The target is a SKP1 component dimerisation domain-containing protein from Euplotidae.

Target sequence: METSKVSVLTADGKIFEMDPSDALEIAFIRGKMENNDETEEIKLEHVDYSELEKVVQFLHQLQIKPYKMPIPKPLPSDRLEDFIDVQWYIDFIDMPKKDLLKLIRAANFLNIERLFELACAKIGSQIKGMTIEELREFFEIVNDFTNNEEETIMIGKANIYQHEQDSTIAPEQ

Starting minibinder sequence: MTKEEQKEYNILFVQILEKLLKEYKKPEKITKKELEEAMKTAKMIIKTVGPIDFTKEELEKFGEIVEKKLKIKIKEKK

All structures and binding effects described here were predicted by computation, not measured.

## Variant 1

The starting binder received three mutations: Glu18→Trp in helix 1, Ile45→Ser in helix 2 and Ile65→Leu in helix 3. On the target, Glu18 had lain against Phe145 near Asp144, Ile45 against Ile123 and Phe139, and Ile65 against Ile153.

Predicted binding was greatly reduced, and the starting sequence remained the working design. The variant could not be placed reliably on the target. Putting a small polar serine into a hydrophobic contact is a plausible cause, although the other mutations may have contributed.

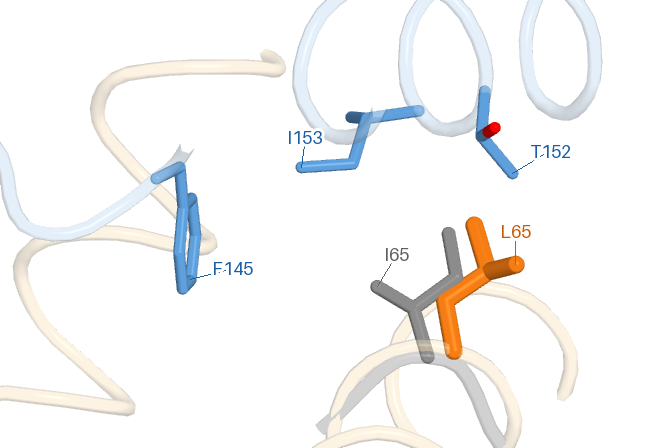
Ile65→Leu, with the old side chain in gray, the new one in orange and target Phe145, Thr152 and Ile153 in blue. Dashes in these pictures mark polar contacts in a single prediction; the discussion ignores those that don't recur across predictions.

## Variant 2

Lys7→Gln and Glu18→Asp both altered helix 1. Lys7 had touched target Met154, while Glu18 sat by target Phe145 and the similarly charged Asp144.

The pair scored above the starting sequence and became the working design. Gln7 kept its contact and also reached target Lys157, while Asp18 had the same neighbours as before. Removing a positive charge near a target lysine may have helped, but the two effects were not separated.

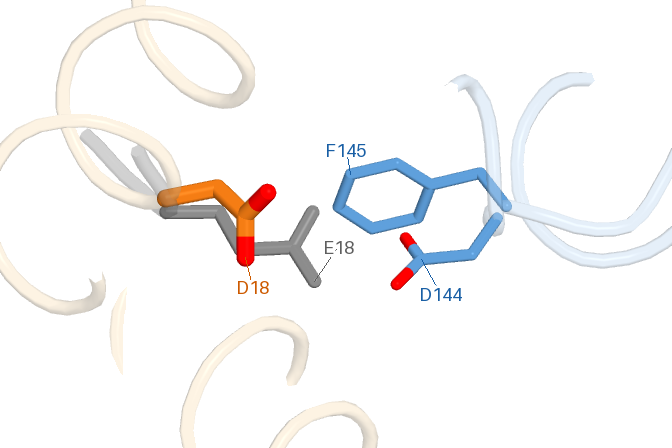
Glu18→Asp beside target Asp144 and Phe145.

## Variant 3

Leu20→Ile reshaped a helix 1 side chain that only grazed target Leu101. Predicted binding was essentially unchanged, and leucine stayed. Ile20 made no consistent target contact, suggesting that little depended on this marginal one.

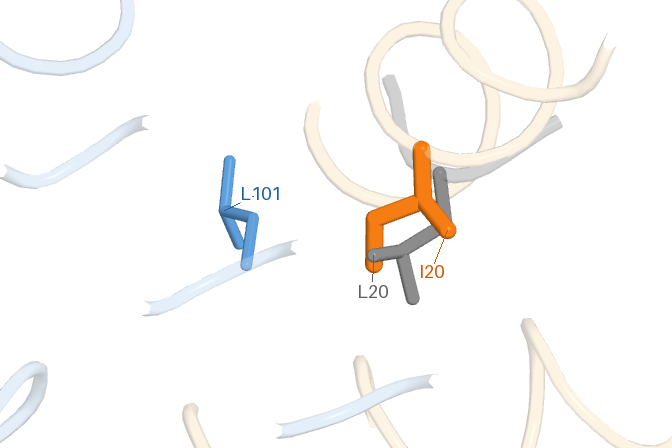
Leu20→Ile near target Leu101.

## Variant 4

Lys47→Gln removed a helix 2 charge that had rested against target Lys73. The mutation was predicted to be harmless but was not adopted. Gln47 merely brushed target Lys73 and Pro74, so any relief from repulsion may have been offset by looser packing.

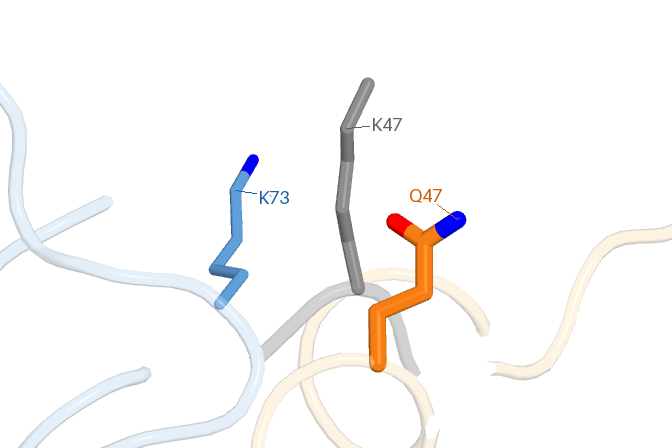
Lys47→Gln beside target Lys73.

## Variant 5

Gln6→Arg in helix 1 was paired with Lys33→Thr in helix 2. Gln6 had touched target Lys157, whereas Lys33 had no regular partner on the target.

The variant scored about level with the working design and was set aside. Neither new residue held a target contact, so the one made by Gln6 appeared dispensable.

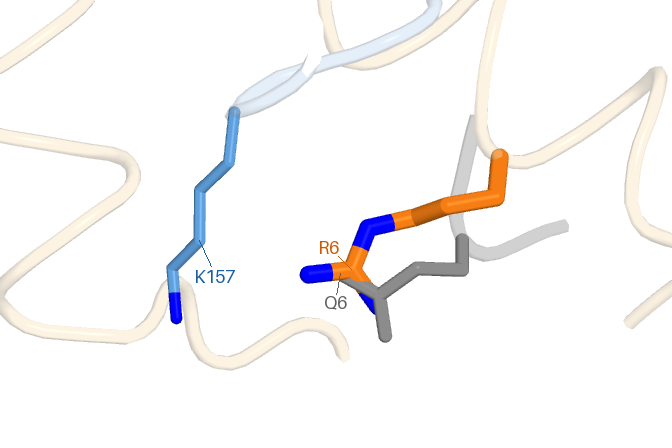
Gln6→Arg near target Lys157.

## Variant 6

Gly50→Val added a side chain in the loop after helix 2, where glycine had skimmed target Pro74. Predicted binding improved, and the mutation was carried forward.

Val50 itself still hardly touched that proline, but binder Pro51 now settled against it. Farther away, binder Lys19 gained packing against target Glu140, and binder Thr41 lost it against target Phe116. Valine restricts the backbone much more than glycine does, so it may have acted by positioning the loop.

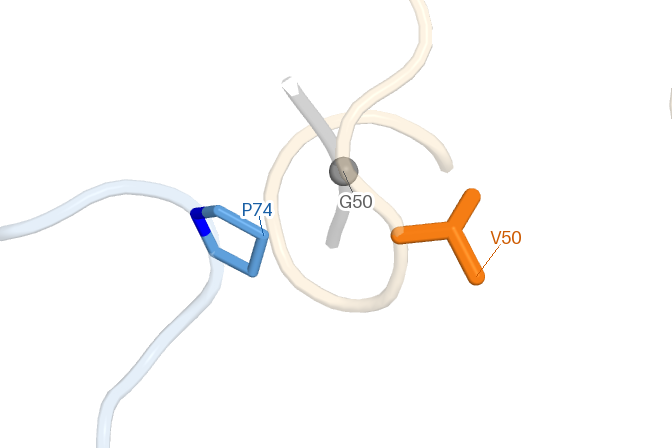
Gly50→Val near target Pro74.

## Variant 7

Gln7→Ala shortened a residue lying against target Met154, and Lys47→Arg enlarged one lying against target Lys73. Predicted binding hardly moved, and neither was kept.

Ala7 still reached the methionine, while Arg47 made only glancing contact with target Lys73 and Pro74. A long side chain seemed unnecessary at binder position 7.

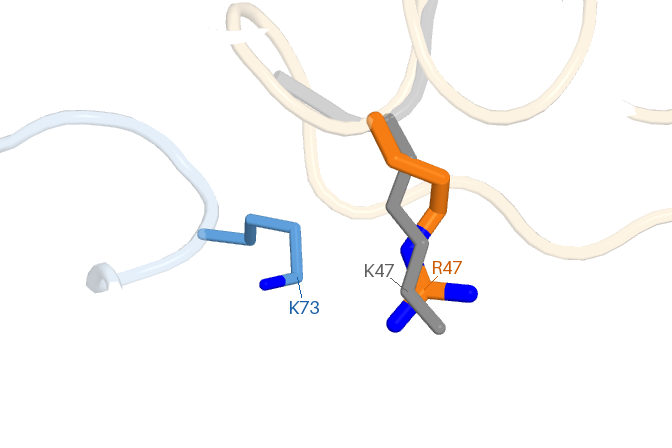
Lys47→Arg beside target Lys73.

## Variant 8

Asn10→Asp in helix 1 accompanied Lys69→Arg in helix 3. Asn10 had grazed target Ile153. Lys69 had touched target Asp144 and Phe145, hydrogen-bonded to the Asp144 backbone and formed a salt bridge with target Glu149.

The variant was expected to bind about as well as the working design, which stayed in place. Asp10 gained a salt bridge to target Lys157, and Arg69 paired with both target acids. However, binder Lys19 and Lys22 lost their bridges to target Glu140 and Asp144, perhaps cancelling the gains.

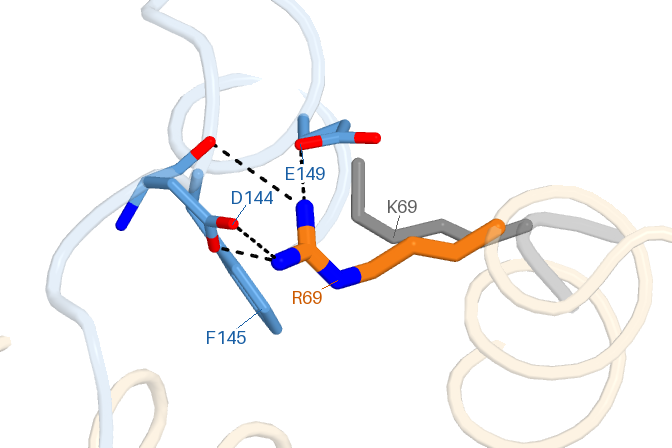
Lys69→Arg among target Asp144, Phe145 and Glu149.

## Variant 9

Glu58→Gln neutralised a helix 3 residue that had leaned on target Lys157. It made no appreciable difference to predicted binding and was dropped. Gln58 had no lasting target contact, suggesting that the original pairing contributed little despite its opposite charges.

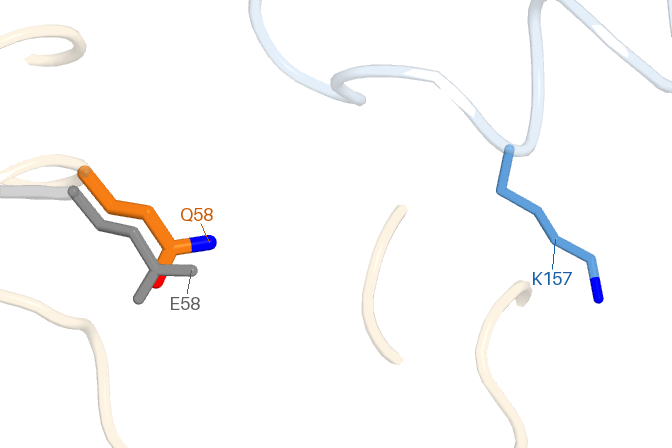
Glu58→Gln near target Lys157.

## Variant 10

Phe62→Arg replaced an aromatic ring in helix 3 that had rested on target Ile153. The mutation was predicted to be harmful, so phenylalanine stayed.

Arg62 scarcely reached the isoleucine. Binder Lys19 also lost its hydrogen bond to the backbone of target Glu140, although binder Lys69 gained a salt bridge to target Asp144. A flexible, charged side chain probably covered this hydrophobic spot less well than the ring.

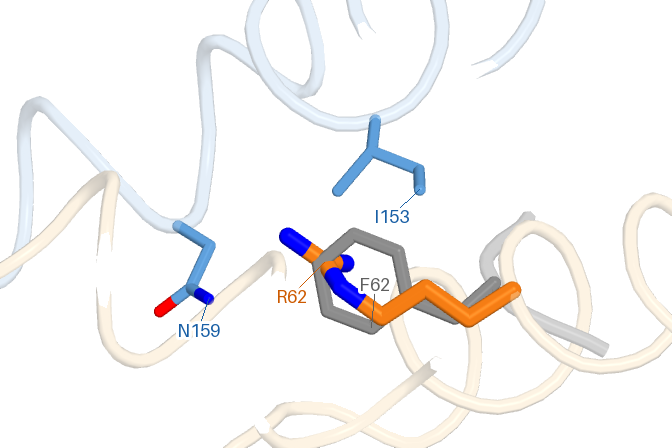
Phe62→Arg with target Ile153 and Asn159.

## Variant 11

This variant combined Gln6→Arg, Val49→Ile and Lys69→Arg. In the working design, Gln6 had no persistent target contact, Val49 in helix 2 sat against target Gly124, Ile127 and Lys128, and Lys69 engaged target Asp144, Phe145 and Glu149.

It was expected to be a stronger binder, and all three mutations entered the working design. Arg6 lay against target Lys157 and Tyr161, Ile49 extended its reach to target Leu135, and Arg69 formed salt bridges with target Asp144 and Glu149.

Both arginines had appeared in earlier variants without a net benefit, making the extra hydrophobic contact of Ile49 an attractive explanation. Those variants differed at other positions, though, and Arg6 had not engaged the target then, so the credit belongs to the combination.

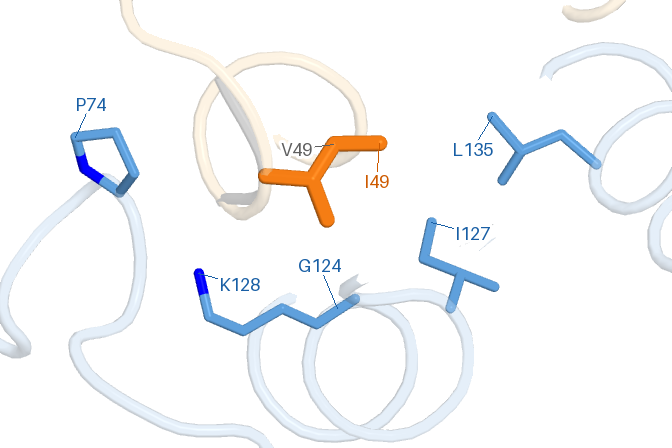
Val49→Ile among target Pro74, Gly124, Ile127, Lys128 and Leu135.

## Variant 12

Thr41→Phe and Thr48→Asn in helix 2 came with Ile65→Arg. Thr41 had touched target Ile104 and Phe116, Thr48 had packed against target Leu75 with a hydrogen bond between their backbones, and Ile65 had touched target Thr152 and Ile153.

Together they were predicted to be neutral and were not retained. Phe41 additionally reached target Leu101, Cys120 and Phe139. Asn48 kept the existing contacts and hydrogen-bonded to the backbone of target Cys120, while Arg65 lost target Thr152. The gains may have been offset by placing a charge against target Ile153.

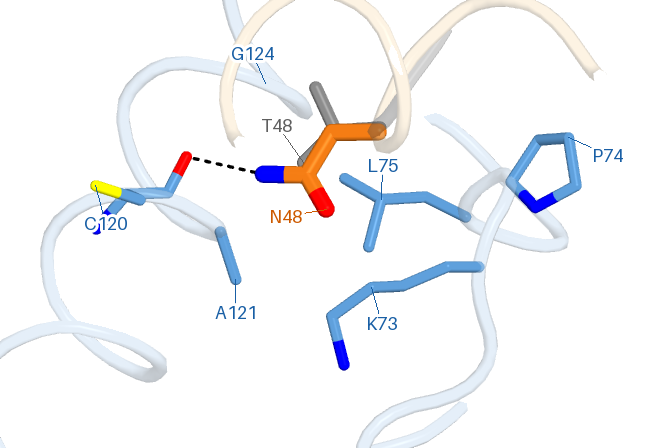
Thr48→Asn with target Lys73, Pro74, Leu75, Cys120, Ala121 and Gly124.

## Variant 13

Glu57→Gln changed a helix 3 residue in faint contact with target Ile160. Predicted binding was about the same, and glutamate remained. Gln57 found no stable partner on the target, consistent with a peripheral position.

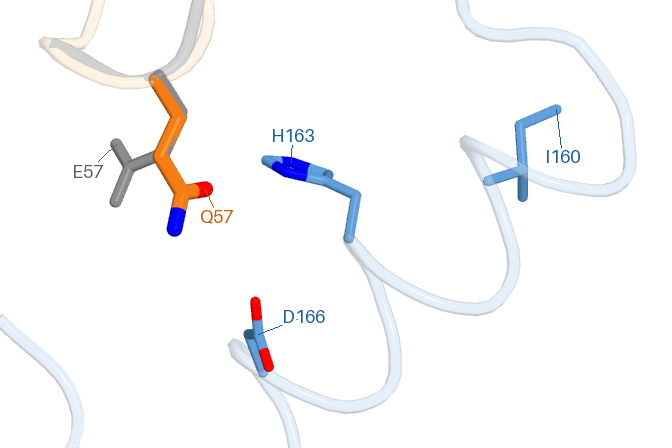
Glu57→Gln near target Ile160, His163 and Asp166.

## Variant 14

Gln15→Val in helix 1 was combined with Ile49→Thr. Gln15 had hydrogen-bonded to target Arg136 and Asn143 and also touched target Ile141 and Phe145. Ile49 had contacted target Gly124, Ile127, Lys128 and Leu135.

The variant scored far below the working design and was discarded. Val15 retained only target Phe145, Thr49 lost target Lys128 and Leu135, and binder Glu8 lost its salt bridge to target Arg136. Valine's side chain cannot form hydrogen bonds, and threonine is smaller and more polar than isoleucine, so either or both could explain the drop.

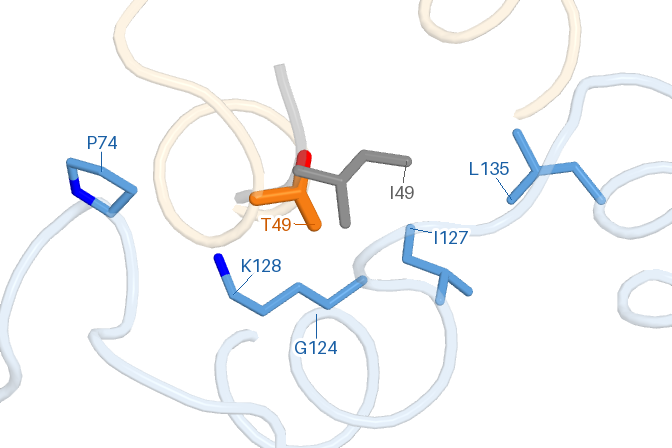
Ile49→Thr among target Pro74, Gly124, Ile127, Lys128 and Leu135.

## Variant 15

Lys33→Thr and Ile65→Val shortened two side chains. Lys33 had brushed target Phe109, and Ile65 had rested on target Thr152 and Ile153.

The pair was predicted to be harmless, and the working design did not change. Thr33 held no target contact, while Val65 kept both partners and added target Glu149. A smaller hydrophobic residue apparently sufficed there.

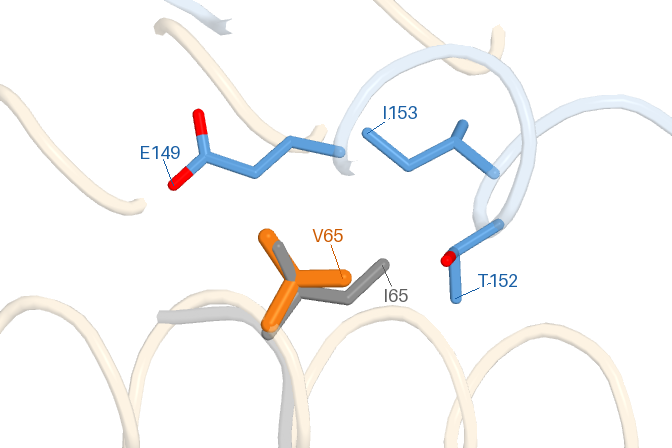
Ile65→Val beside target Glu149, Thr152 and Ile153.

## Variant 16

Glu8→Gln and Arg69→Leu removed two charges. Glu8 in helix 1 had touched target Ile132 and paired with target Arg136, while Arg69 had bridged target Asp144 and Glu149 beside Phe145.

Predicted binding was effectively unchanged, and neither mutation was adopted. The salt bridges disappeared, but Gln8 still touched target Ile132, and Leu69 lay against target Phe145 and Glu149. Packing may matter more than charge at these positions.

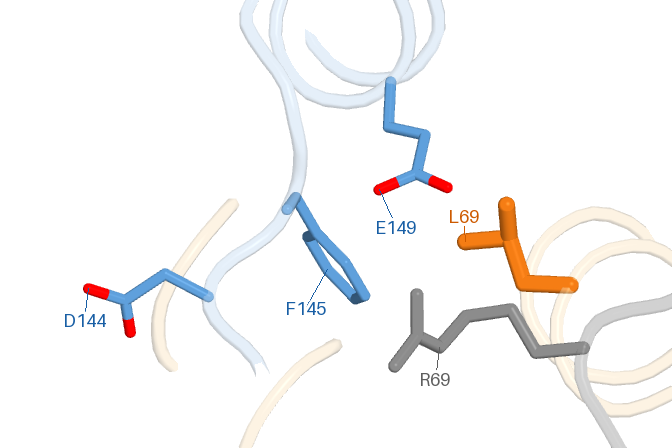
Arg69→Leu among target Asp144, Phe145 and Glu149.

## The resulting design

Variant 11 was the best design overall and scored far above the start. It carried Gln6→Arg, Lys7→Gln, Glu18→Asp, Val49→Ile, Gly50→Val and Lys69→Arg, and its interface was modelled with confidence.

Final sequence: MTKEERQEYNILFVQILDKLLKEYKKPEKITKKELEEAMKTAKMIIKTIVPIDFTKEELEKFGEIVEKRLKIKIKEKK

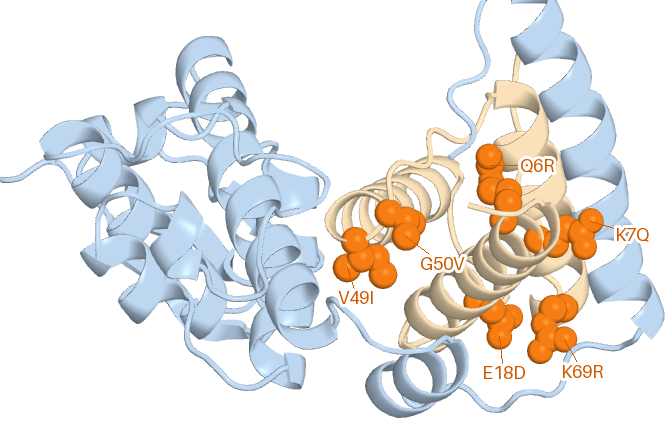
The final complex, with the target in pale blue, the binder in pale orange and side chains that differ from the start as orange spheres.

## What this target wants from a binder

The predictions favor hydrophobic packing from all three binder helices. In helix 1, Ile11, Leu12, Val14 and Ile16 together covered target Ile132, Leu135, Phe139, Phe145 and Ile153, although none was mutated. In helix 2, Met44, Ile45 and Ile49 followed the target helix from Phe116 to Ile127. In helix 3, the preference is for phenylalanine at 62 and isoleucine or valine at 65, against target Ile153.

Around this core, the predictions favor valine over glycine at binder position 50. Less certainly, they support a hydrogen-bonding glutamine at 15 and an uncharged residue at 7. Charges at binder positions 8, 47, 57, 58 and 69 appeared optional. The predictions argue against arginine at 62 and, on evidence from combined mutations only, against valine at 15 or small polar residues at 45 and 49.